Biochemist: The target is a Nudix hydrolase domain-containing protein from the Parcubacteria group.

Target sequence: MRIPNNIQLNKECQYCIGCFSKNIKRVFRDGLTYYYCDACGKTLERSLVIDNGIVWWVDKTTREYWHESVGIFVFDSENKALFFERTIYPFALAIPAGHLDSNEMALPAVIRELNEETGIHVERETVKLFSEEDVAGDQCRRGADHHRWHLYCTTINKKEPVLEINNEGVKPEWLTLEEAIDKKLVYSVKYFIEKYGDKLLKNTRRPGI

Starting minibinder sequence: MELTELELYFLRRFADFYEEYKRGRAPLFFKGTPKEVIEAMLAEVREKFGEEADRFDADAFIKRRYGVEF

Predicted structure:
Amino acid sequence: MRIPNNIQLNKECQYCIGCFSKNIKRVFRDGLTYYYCDACGKTLERSLVIDNGIVWWVDKTTREYWHESVGIFVFDSENKALFFERTIYPFALAIPAGHLDSNEMALPAVIRELNEETGIHVERETVKLFSEEDVAGDQCRRGADHHRWHLYCTTINKKEPVLEINNEGVKPEWLTLEEAIDKKLVYSVKYFIEKYGDKLLKNTRRPGI
Amino acid sequence: MELTELELYFLRRFADFYEEYKRGRAPLFFKGTPKEVIEAMLAEVREKFGEEADRFDADAFIKRRYGVEF
């Protein structure tokens, strides 16, 4: 979103994205996280958050709010990628991903996010940077509509390994990219699959075969 | 590992809190102590699941999945 001029960027805070009150709290409905505002009485899918723990900026010209994100397509031995359902906005199927933490490099960040979300440990040497690009229309729960992405790919030498569900995801699925495109995907994941398609696969073949 | 419906319902709430807690950012988003936040989640579980919730041990569930105590 565009940041209103009356929002203090030098102070960490959470605001109602509708009325910019600080009187906001998380509520849970049907297993999903929402944000209730005591000032305007609305329940909203997201809020506006200023948090110095993650990389953020405001574009000087447009006043658009930006984050950086890391994400990884993890392919199994049969070229299926790992997805899971999000329980926080946006409520859709996603890949392992997260906002880039302040003072963390993108490659270590994505390896850490993958391990925390799934228990999968990968060596740095097997993780390939696929693209670095700005994605517009990529709405997050913290109020940014624009993200600078560091997109990675890796291949694991197992068929559909067993996962522990942690943190933000539930119901892990191993899907071909063709199967995944027919699902309700988060905007960024749909954008990457539509843009790159088979290119995501061509450099991710199983090592040692 | 398959979760019960109750466990999944609790996990969805707790995972959101724990993401901010492990980053040291929980006070920005959640009011109260960790125990108070968790008790509010448990109140919602009891409302939805009734007597089934009496058999749910949230502290043991959290320790088993995340290795932490509050």

Structural biologist: Every structure and binding outcome here is computed rather than measured.

Biochemist: What does R13M do in the binder's first helix?

Structural biologist: It is predicted to bind more tightly and becomes the incumbent. Arg13 packs against the target's Phe28, whereas methionine also reaches Gly31 and Leu32. A flexible, uncharged chain probably suits this greasy patch. Nearby, the binder's Tyr9 gains a hydrogen bond to the Gly31 backbone.

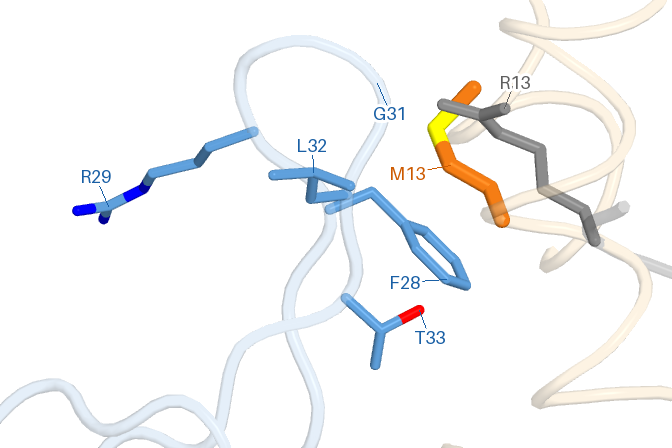
R13M beside the target's Phe28, Gly31 and Leu32, with the old side chain gray, the new one orange and the target blue. Dashes in these pictures mark polar contacts in a single prediction; some don't hold up in repeat predictions, and the text doesn't count them.

Biochemist: And R12H, next door?

Structural biologist: Predicted affinity is essentially unchanged, so Arg12 stays. Arginine only grazes the target, while histidine rests against its Leu32, Thr87 and Phe91. That closer fit brings no evident gain.

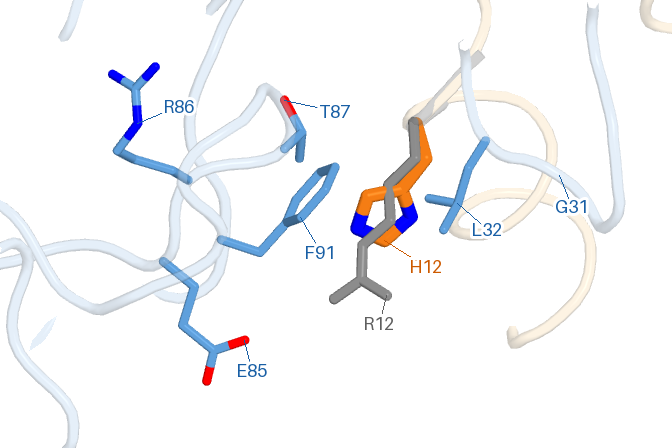
R12H with the target's Leu32, Thr87 and Phe91.

Biochemist: How about K22L, further along that helix?

Structural biologist: That is expected to hurt badly. Lys22 has no steady target contact in the incumbent, yet with leucine no reliable bound arrangement emerges. The contacts don't explain this.

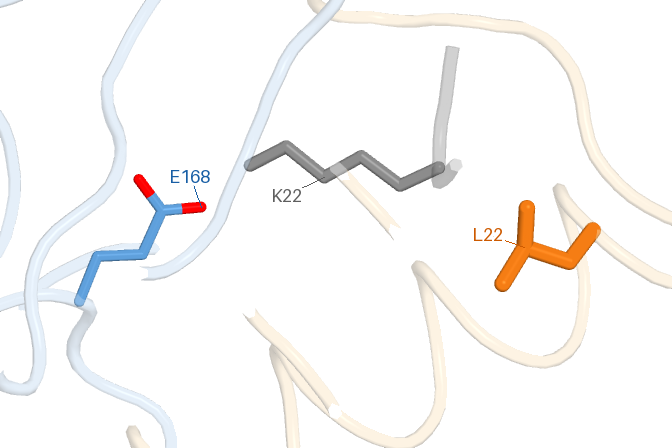
K22L laid onto the incumbent's pose, with the target's Glu168.

Biochemist: What about K31Q, in a binder loop?

Structural biologist: Predicted affinity is higher, and the edit joins R13M in the incumbent. Lysine makes no lasting contact, but glutamine lies against the target's Lys25. Removing a positive charge may make that neighbor easier to approach.

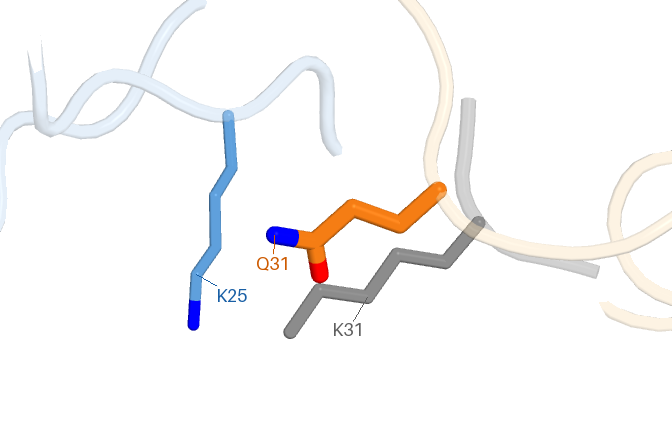
K31Q with the target's Lys25.

Biochemist: Back at position 13, how does M13S fare?

Structural biologist: It is predicted to bind more weakly. Serine still touches the target's Phe28 but loses Gly31 and Leu32, and the binder's Glu44 loses its hold on the target's Arg29 and Asp30. Serine seems too short to cover the patch.

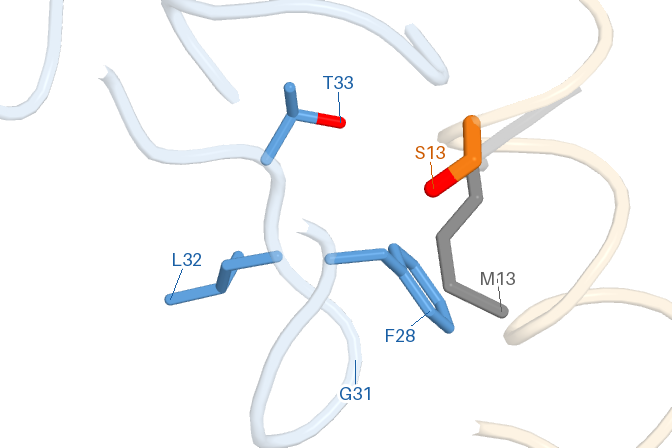
M13S with the target's Phe28, Gly31 and Leu32.

Biochemist: What happens with V37L, in the third helix?

Structural biologist: It is expected to help, and the incumbent takes it on. Both side chains meet the target's Phe28, but the longer leucine may fit the ring better. The binder's Arg23 also gains a salt bridge to the target's Asp101, and its Phe29 a backbone hydrogen bond to the target's Arg26, so the benefit may be partly indirect.

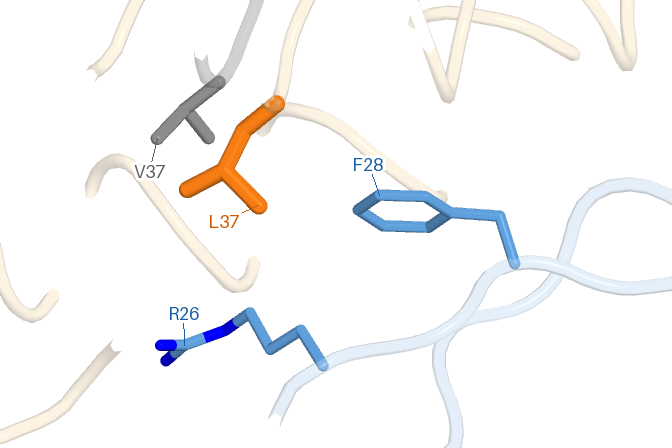
V37L with the target's Arg26 and Phe28.

Biochemist: And L37E at the same spot?

Structural biologist: Predicted affinity is far lower. Leucine sits against the target's Phe28, while the glutamate variant has no dependable placement at all. A likely cause is the cost of stripping water from a charge at a nonpolar contact.

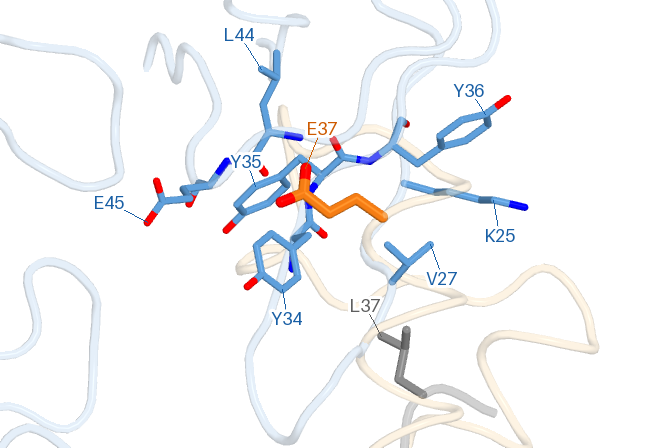
L37E laid onto the incumbent's pose, with the target's Lys25, Val27 and Tyr36.

Biochemist: What does Q31E give?

Structural biologist: The variant is predicted to bind more weakly. Glutamine brushes the target's Ile24 and Lys25 in the incumbent, while glutamate only skims Lys25 and forms no salt bridge. The links to the target's Asp101 and Arg26 that came with V37L also disappear. Since glutamine outdoes both lysine and glutamate, a neutral residue seems to suit this position.

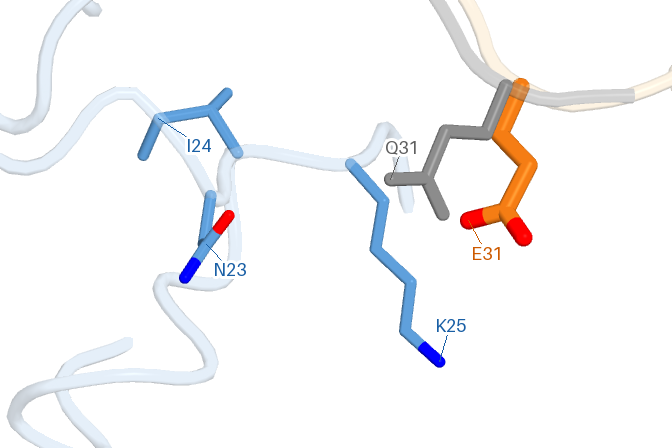
Q31E with the target's Ile24 and Lys25.

Biochemist: How does R25L do in the second helix?

Structural biologist: Predicted affinity stays about level, and the incumbent stands. Arginine forms salt bridges with the target's Glu12 and Asp51, and leucine simply leans on both. Those bridges may be worth little, as is common where water competes for the charges.

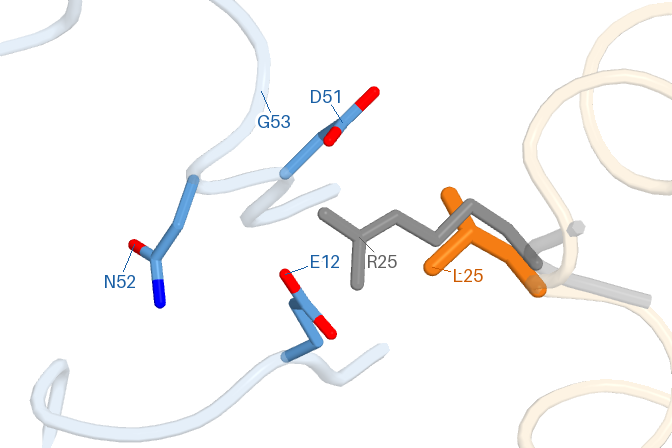
R25L with the target's Glu12 and Asp51.

Biochemist: What about M13E?

Structural biologist: This edit is expected to hurt greatly. Glutamate keeps the target's Phe28 and gains a backbone hydrogen bond to its Arg26, but gives up Gly31 and Leu32. The binder's Asp16 also loses the target's Thr33 and Tyr35. Taken with arginine and serine, this suggests position 13 needs both reach and nonpolar character.

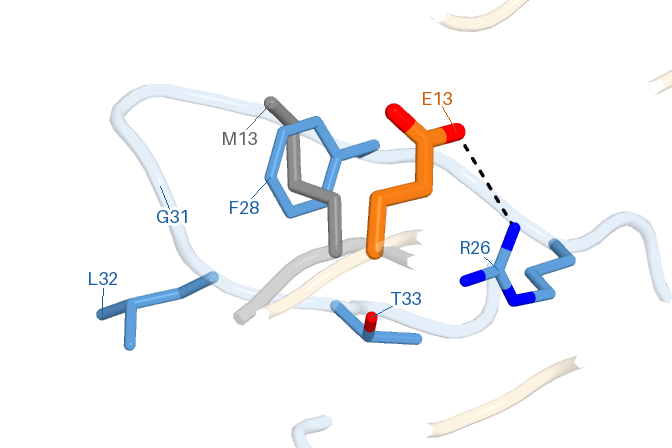
M13E with the target's Arg26, Phe28, Gly31 and Leu32.

Biochemist: And L11M, in the first helix?

Structural biologist: It makes no real difference to predicted affinity, so Leu11 remains. Leucine contacts the target's Thr87, and methionine contacts Val170 instead. That looks like an even trade of nonpolar packing.

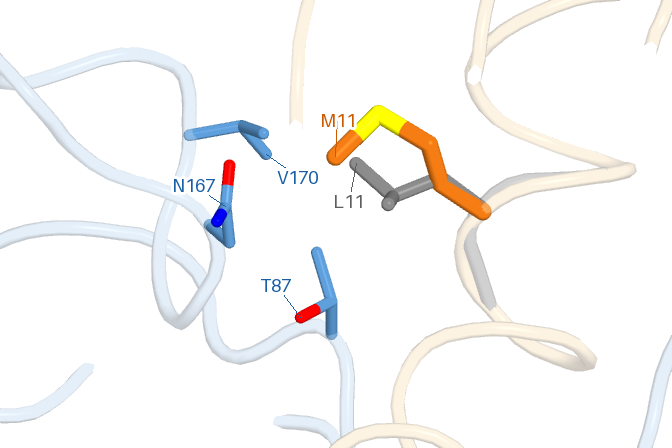
L11M with the target's Thr87 and Val170.

Biochemist: What does Y66H do in the fifth helix?

Structural biologist: The variant is predicted to bind about as tightly and is not kept. Both rings lie against the target's Asn167, and histidine adds a hydrogen bond to it. That bond may merely replace one to water.

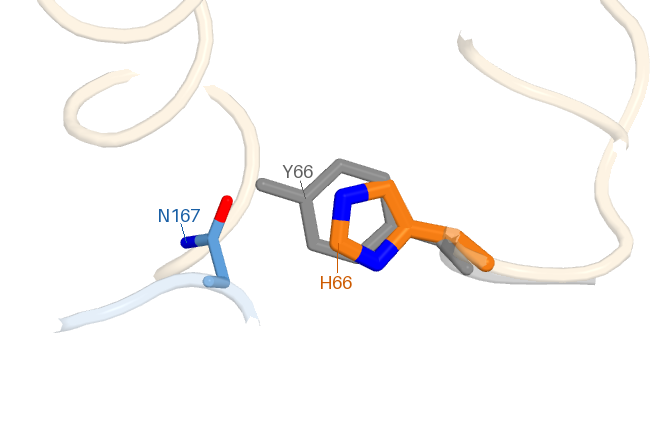
Y66H with the target's Asn167.

Biochemist: How about E20A, in the first helix?

Structural biologist: Predicted affinity is lower. Glu20 forms salt bridges with the target's Arg141 and Arg142, while alanine makes no stable contact. The pairing apparently outweighs any repulsion from the target's nearby Asp51.

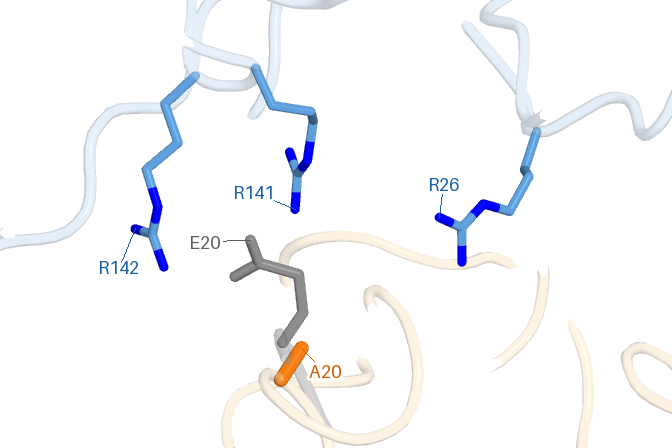
E20A with the target's Arg26, Arg141 and Arg142.

Biochemist: Returning to position 25, what comes of R25Y?

Structural biologist: It is expected neither to help nor to hurt, so arginine stays. Tyrosine drops the bridges to the target's Glu12 and Asp51 and finds no steady replacement. As with leucine, those bridges appear dispensable.

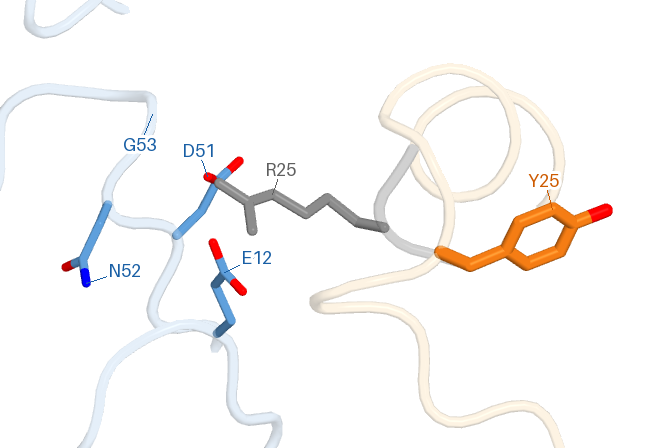
R25Y with the target's Glu12 and Asp51.

Biochemist: What about F17E, in the first helix?

Structural biologist: It is predicted to bind more weakly. Phenylalanine hardly reaches the target's Arg26, whereas glutamate packs against it and forms a salt bridge. However, the binder's Asp16 loses the target's Thr33, and its Arg23 loses the bridge to the target's Asp51. The ring may support the binder's own shape, though that is an inference.

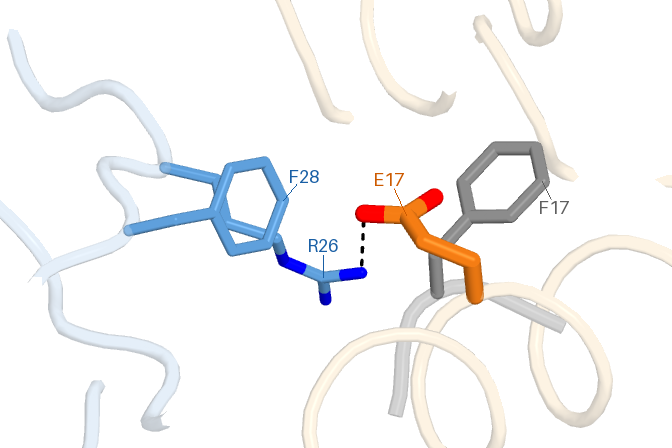
F17E with the target's Arg26 and Phe28.

Biochemist: And E44F, in the third helix?

Structural biologist: That is expected to hurt. Glutamate lies against the target's Phe28 and Arg29 and hydrogen-bonds to the Asp30 backbone, despite sharing that residue's charge. Phenylalanine keeps only Phe28, and a ring probably cannot make up for the lost polar contact.

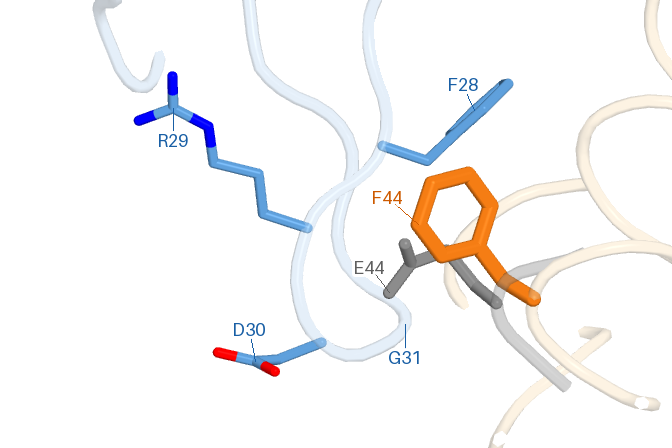
E44F with the target's Phe28, Arg29 and Asp30.

Biochemist: Which design comes out best overall?

Structural biologist: The one carrying R13M, K31Q and V37L. It is predicted to bind far more tightly than the starting design, and its interface is modelled with confidence.

Its sequence is: MELTELELYFLRMFADFYEEYKRGRAPLFFQGTPKELIEAMLAEVREKFGEEADRFDADAFIKRRYGVEF

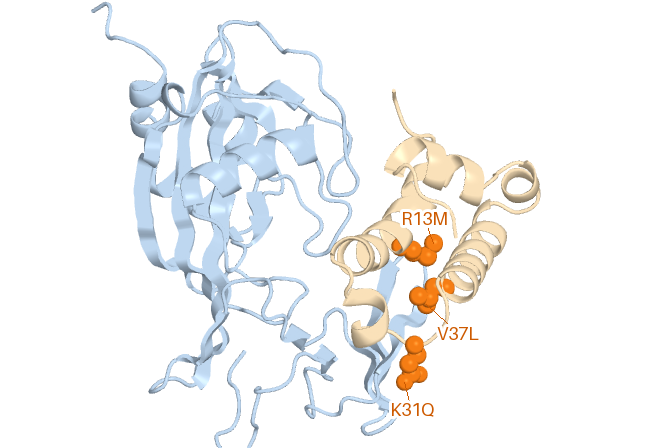
The final complex, with the target pale blue, the binder pale orange and the side chains that differ from the start as orange spheres.

Biochemist: So what does this target want from a binder?

Structural biologist: The predictions favor nonpolar cover around the target's Phe28, with methionine at binder position 13 extending to Gly31 and Leu32, and leucine at 37. They also favor glutamate at 20, facing the target's Arg141 and Arg142, glutamate at 44, reaching the Asp30 backbone, and neutral glutamine at 31, near the target's Lys25. The binder's Asp16, paired with the target's Arg26 and Arg141, and its Phe29, against the target's Gln14 and Val49, also carry the modelled interface, though no trial edits them.

Binder positions 11, 12, 25 and 66 tolerate the replacements tried, and Phe17 and Lys22 are best kept despite making little contact. The predictions argue most strongly against glutamate at 13 or 37 and leucine at 22. They also warn against shrinking position 13 or 20, and against assuming that an extra salt bridge or hydrogen bond improves a design.